The target was the type II toxin-antitoxin system HicB family antitoxin from Piscirickettsia salmonis.

Target sequence: MLRYKGYAAVVNFDDHDKILHGEILNIRDMVTFECEDLQGIELAFHNAVDDYVAMCKEKGRTPNKPYSGTTNLRLGTVLHEMCALAAAENDQSLNDWIIQQLNNSLHEHNNASKS

Starting nanobody (VHH), numbered sequentially along the chain: QVQLQESGGGLVQAGGSLRLSCAASGSSFSSYIFGWYRQAPGKEREFVAGISSGGRTYYADSVKGRFTISRDNAKNTVYLQMNSLKPEDTAVYYCAVNPRYSGGVFSNLDGWYFYWGQGTQVTVSS

A model of the two together, with the target as the first chain:
């Protein structure tokens, strides 16, 4: 698996055309890359990411990212109140308090992959 | 800066074949990425097929196995061979080009392409 600037890809070999190729993973947009040899395939991947980001910028479009770091949560009124009160008791914003709880929960699982 | 002219559209019966051509101007045809898109009345424009500078081809699921994209660098022309045509293939077909590609990169985003042809009508009767 290749990684660059927050993107990832898996490389495959097409034995009919004798070419290495891959696609950027976990984004909605299709961005692929190819190279004839192993020495060039990582550069082809880096170029694909850089070209994608540059083209998005030129078209006034935000590049798709696998994970933005932001999500919307529907807590419901009861849980929302309970979390807000707990955050206030700890001199934290609601957002920071929730992030801390999520981090605590993930550390209990020893940061190991759930797969 | 790159001009595209589609040709080869027309009326054909279901099950028939057509070959679309896209003549491109420009000094670096062999390095360009091309795509074919289509737009039916009342629908959004959709990706049909694409070809990288290295010649790798990409297809929408709806046309895979029936359509073939190819390029002839000596004639500065991209082709779309359409076989086993269905009434739902009826649309205006557009050729599109990205002349700024780094070697081996392809995308099917319609915003990826800088220049577009005027379109050619394909009508498939039942």
């Amino acid at each position: 698996m290749l990684r660059y600037k927050g993107y990832a890809a898996v490389v495959n070999f097409d034995d009919h055309d004798k070419i290495l190729h891959g696609e950027i993973l976990n984004i909605r947009d299709m961005v692929t890359f190819e190279c004839e040899d192993l020495q060039g395939i990582e550069l082809a991947f880096h170029n694909a990411v850089d070209d994608y980001v540059a083209m998005c910028k030129e078209k006034g479009r935000t590049p798709n990212k696998p994970y933005s770091g932001t999500t919307n949560l529907r807590l419901g009124t009861v849980l929302h109140e309970m979390c807000a009160l707990a955050a206030a008791e700890n001199d934290q914003s609601l957002n920071d308090w929730i992030i801390q709880q999520l981090n605590n929960s993930l550390h209990e699982h020893n940061n190991a992959s759930k797969s | 800066q790159v001009q595209l002219q589609e040709s080869g559209g027309g009326l054909v019966q279901a099950g028939g074949s057509l070959r679309l051509s896209c003549a491109a101007s420009g000094s670096s045809f062999s390095s360009y990425i091309f795509g074919w898109y289509r737009q039916a009345p009342g629908k959004e424009r959709e990706f049909v097929a694409g070809i990288s500078s290295g010649g790798r081809t990409y297809y929408a699921d709806s046309v895979k196995g029936r359509f073939t994209i190819s390029r002839d660098n000596a004639k500065n022309t991209v082709y779309l061979q359409m076989n086993s045509l269905k009434p739902e293939d009826t649309a205006v077909y557009y050729c599109a080009v990205n002349p700024r590609y780094s070697g081996g990169v392809f995308s099917n985003l319609d915003g990826w392409y800088f220049y577009w042809g005027q379109g050619t009508q394909v009508t498939v009767s039942s």

All structures and effects on binding were computed with a model, not measured.

## Step 1: S52R and L109R

Binder S52 in CDR2 hydrogen-bonded to target E34, and L109 in CDR3 lay against target D29, Y52 and R61. With arginine at both positions, predicted binding was reduced, and the starting design remained the template. The variant could not be placed reliably, so its contacts offered no explanation.

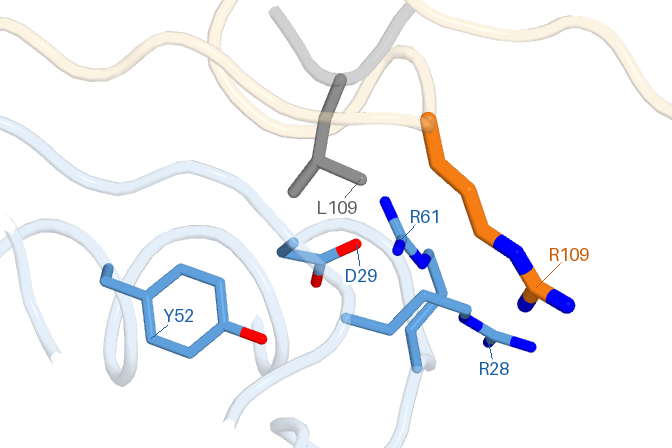
L109R near target R28, D29, Y52 and R61, with the old side chain gray, the new one orange and target residues blue. Here and below, any dashes link polar atoms that lie close in one sampled model; the discussion ignores those that don't recur across predictions.

## Step 2: V105T

V105 in CDR3 rested against target A48. Threonine was predicted to be advantageous, and the variant became the template. T105 kept the same contact, so the contacts did not explain the gain, although a hydroxyl on a valine-sized side chain may have suited the partly polar surroundings.

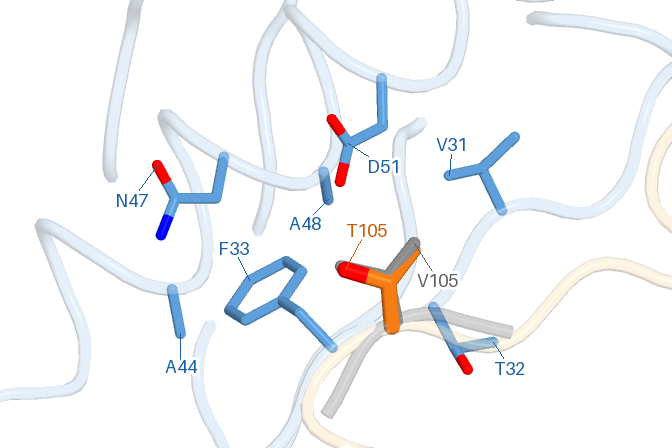
V105T among target V31, F33, A48 and D51.

## Step 3: F106H

F106 in CDR3 contacted target M30 and made backbone hydrogen bonds with T32 in a target strand. Histidine greatly reduced predicted binding and was not kept. No reliable binding arrangement emerged; a smaller, polar ring was probably a poor partner for methionine.

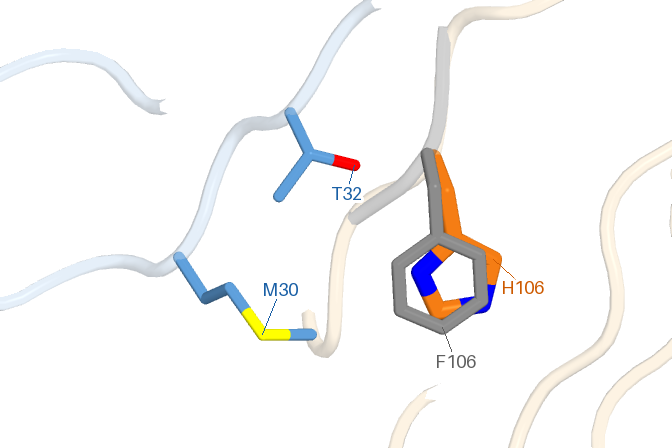
F106H beside target M30 and T32.

## Step 4: F106L

The same phenylalanine, with its contacts to target M30 and T32, was changed to leucine. The substitution was predicted to be damaging and was dropped. L106 preserved the local contacts, but the binder shifted, breaking the hydrogen bonds of Y58 to target T32 and G104 to target E34, and the salt bridge of R100 to target E58. Ring shape, beyond hydrophobicity alone, may have helped position the loop.

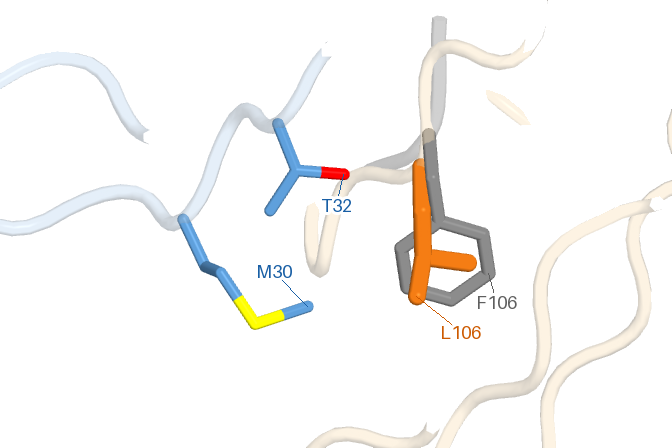
F106L beside target M30 and T32.

## Step 5: S107D

S107 in CDR3 hydrogen-bonded to the backbone of target M30. Aspartate was predicted to be highly damaging, and the template was retained. The variant had no dependable placement. Aspartate cannot donate a hydrogen bond as serine does, and its charge may have been repelled by target D29.

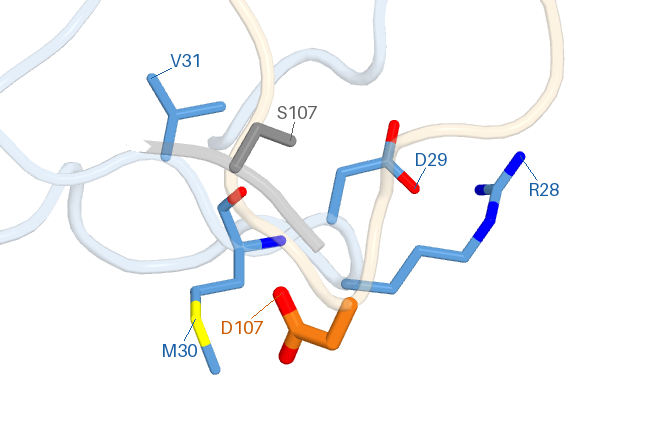
S107D, laid onto the earlier design's pose, near target R28, D29, M30 and V31.

## Step 6: S52G and W112L

Binder S52 bonded to target E34, while W112 in CDR3 covered D51, Y52 and M55 on a target helix. Predicted binding was sharply reduced by the pair, which was discarded. The complex could not be modelled with confidence. Loss of the hydroxyl, the broad indole surface or both may have been responsible.

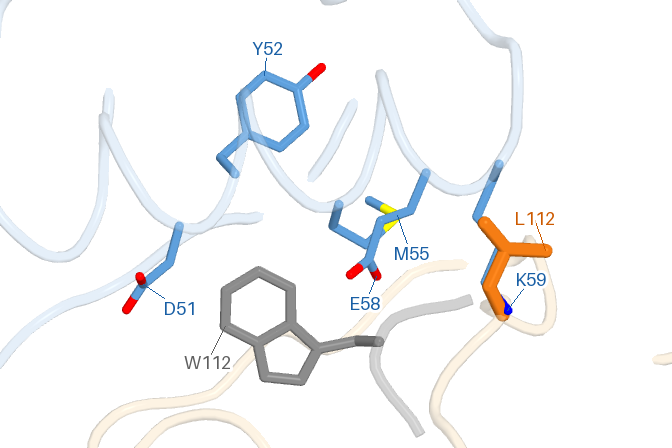
W112L, laid onto the earlier design's pose, near target D51, Y52 and M55.

## Step 7: G54N and G104V

G54 in CDR2 and G104 in CDR3 both hydrogen-bonded to target E34 through their backbones. Together the substitutions were predicted to be damaging, and both glycines stayed. N54 and V104 still bonded to E34, leaving the loss unexplained by contacts. Either loop may have relied on backbone angles most accessible to glycine.

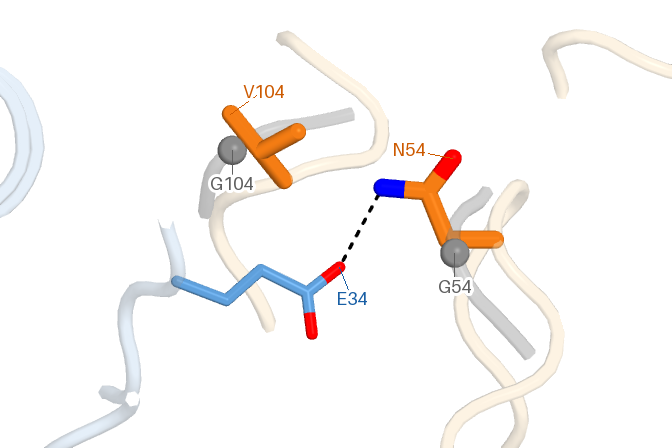
G104V and G54N around target E34.

## Step 8: L109F and F114P

In CDR3, L109 touched target D29, Y52 and R61, whereas F114 had no persistent target contact in this template. Predicted binding improved, and both substitutions were carried forward. F109 kept R61 and now lay along the target helix at M55, C56 and K59, while P114 made no lasting contact. The salt bridge of binder R100 to target E58 and a backbone hydrogen bond of F106 to target T32 were lost. Broader packing by the ring plausibly outweighed these losses, but proline may also have helped by stiffening the loop.

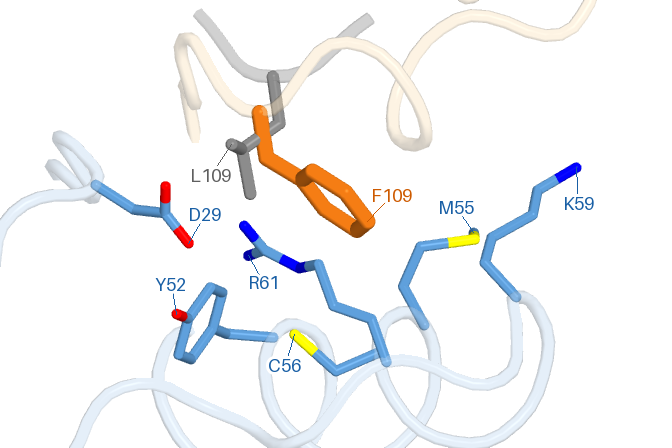
L109F among target D29, Y52, M55, C56, K59 and R61.

## Step 9: S52N and S107N

Binder S52 and S107 hydrogen-bonded to target E34 and the target M30 backbone, respectively. Asparagine at both sites reduced predicted binding and was not adopted. N52 kept its bond, but N107 only grazed target M30, V31 and Y52. Binder R56 gained a salt bridge to target E34, while G104 lost its backbone bond there and T105 left target A48. The longer amides may have fitted poorly in spaces suited to serine.

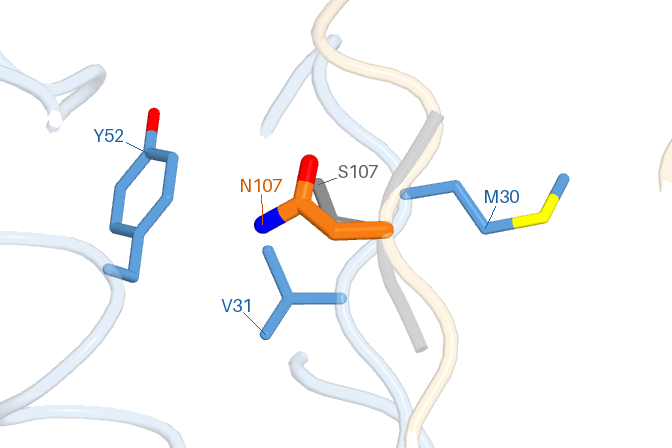
S107N near target M30, V31 and Y52.

## Step 10: G111D

G111 in CDR3 made only glancing contact with target M55 and K59. Predicted binding was greatly reduced with aspartate, so glycine was kept. D111 pressed against K59 without forming a salt bridge, and binder F109 lost contact with target C56 and K59. The added side chain probably crowded the ring away from the helix.

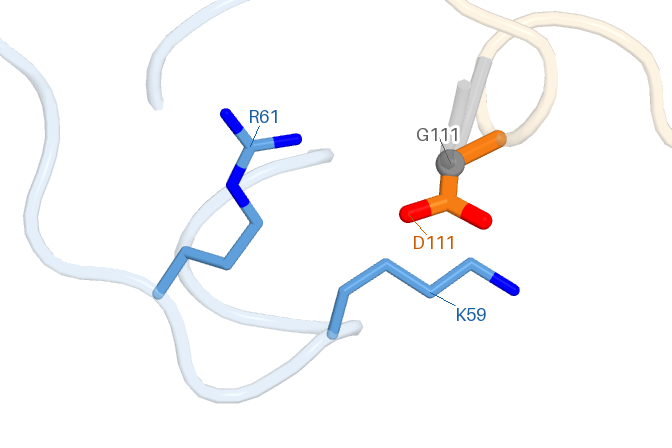
G111D near target K59 and R61.

## Step 11: S52Y and T105Q

Binder S52 bonded to target E34, and T105 sat against target A48. Enlarging both was predicted to be strongly damaging, and the template stood. Y52 formed hydrogen bonds with target T32 and F33, and Q105 added one to target D51 while retaining A48. However, binder R56 lost its packing against target E34, Y58 its hydrogen bond to target T32, and W112 its contact with target M55. The larger residues apparently made their contacts at the expense of existing ones.

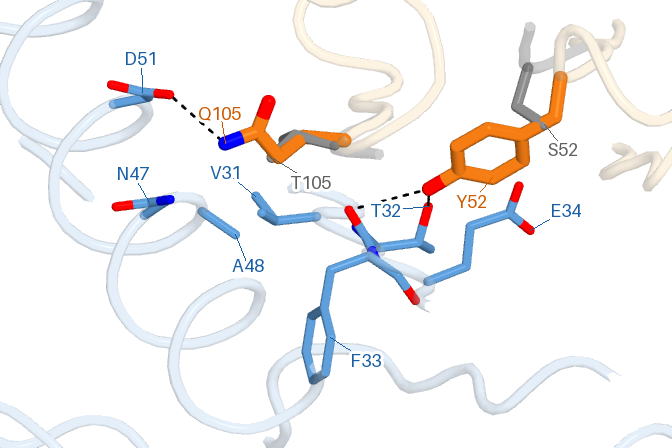
T105Q and S52Y with target T32, F33, E34, A48 and D51.

## Step 12: Y101S and T105V

Y101 in CDR3 had no stable target contact, and T105, here returned to valine, touched target A48. The combination was predicted to be advantageous and became the template. S101 hydrogen-bonded to target D51, and the binder shifted, bringing V105 against target V31. The backbones of binder G104 and F106 now paired with those of target T32 and M30, respectively, although Y58 lost its hydrogen bond to T32. Since threonine had been favored over valine in step 2, S101 or the new pairing may have supplied the gain, but neither substitution was tested alone on this template.

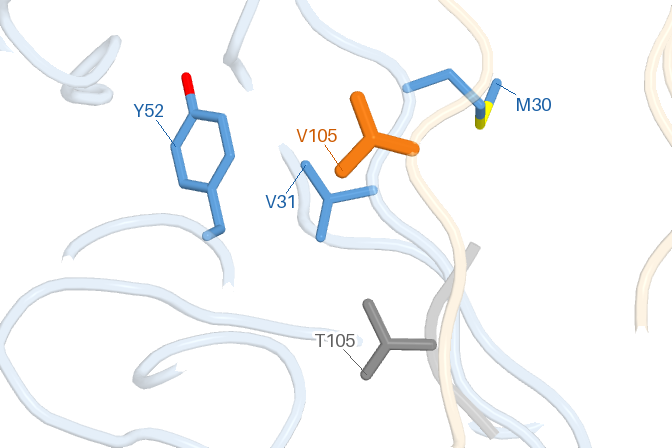
T105V near target M30, V31 and Y52, with the old binder laid onto the new pose.

## Step 13: Y58V

Y58 in CDR2 leaned on target T32. Valine greatly reduced predicted binding and was rejected. V58 touched target M30 instead, while binder R56 lost its salt bridge to target D14 and S107 lost its contacts with target D29, its partner in this template. The tyrosine ring probably braced an orientation that supported both loops.

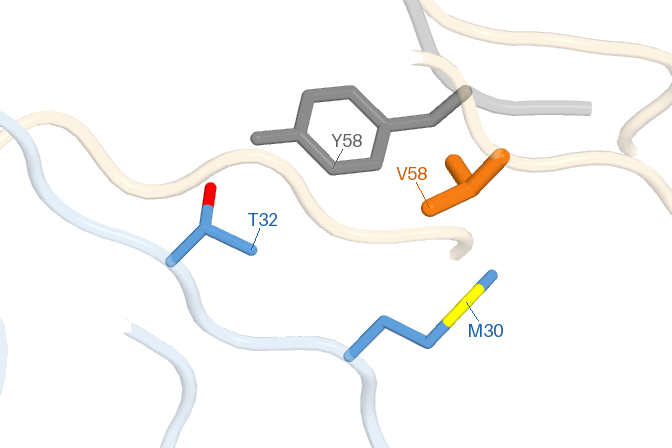
Y58V beside target M30 and T32.

## Step 14: G104S and F109Y

Binder G104 made backbone hydrogen bonds with target T32, and F109 contacted target Y52, M55, C56, K59 and R61. The substitutions were predicted to be damaging and were not retained. S104 merely brushed the target strand, and Y109 lost Y52 and K59. The binder's F106 backbone switched from target M30 back to T32, and S107 left target D29. Either added polar group may have disturbed the loop's alignment.

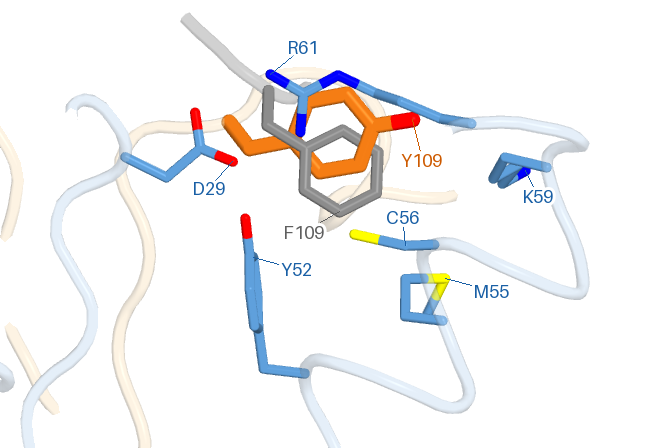
F109Y among target Y52, M55, C56, K59 and R61.

## Step 15: S53T and G111L

S53 in CDR2 lightly contacted target E34, and binder G111 skimmed target M55 and K59. Predicted binding was severely reduced, leaving the template in place. T53 remained marginal, while L111 lay against K59. Binder R56 lost its hydrogen bond to target H21, and G104 its bonds to target T32. As in step 10, bulk at position 111 may have displaced the loop, though a contribution from T53 could not be excluded.

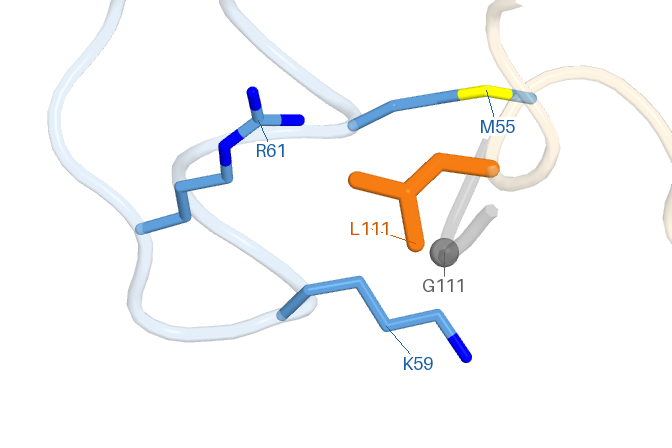
G111L near target M55, K59 and R61.

## Final design and target preferences

The best design came from step 12 and differed from the start by Y101S, L109F and F114P. Its predicted binding was greatly improved over the start, with moderate confidence in the modelled interface.

Final sequence: QVQLQESGGGLVQAGGSLRLSCAASGSSFSSYIFGWYRQAPGKEREFVAGISSGGRTYYADSVKGRFTISRDNAKNTVYLQMNSLKPEDTAVYYCAVNPRSSGGVFSNFDGWYPYWGQGTQVTVSS

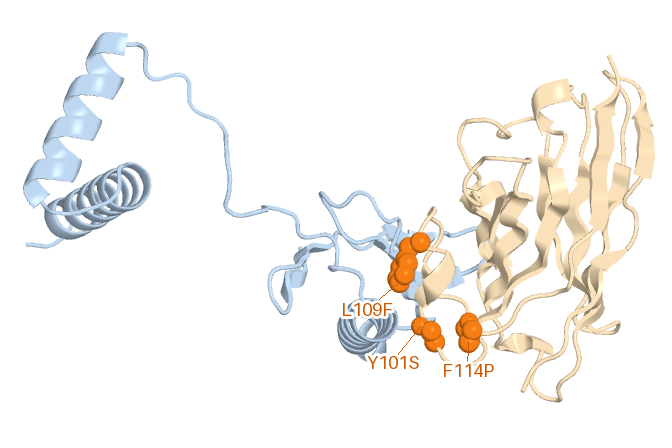
The final complex, with the target pale blue, the binder pale orange and side chains that differ from the start as orange spheres.

The predictions favored a CDR3 that paired its backbone, through G104 and F106, with the target's M30–T32 segment. Aromatic binder residues supplied much of the packing: F106 against target M30, Y58 against target T32, and F109 and W112 against the helix around target M55. Small hydrogen-bond donors suited the acidic sites, with binder S52, S101 and S107 meeting target E34, D51 and D29, respectively, while R56 paired with target D14. Binder position 105 accommodated a compact, branched valine or threonine.

The clearest changes to avoid were replacing F106 with histidine or leucine, replacing Y58 with valine, and placing aspartate at 107 or 111. Paired substitutions gave less direct support for keeping glycine at 54, 104 and 111, serine at 52, phenylalanine at 109 and tryptophan at 112. Overall, the predictions favored preserving backbone pairing and aromatic packing over adding contacts that displaced them.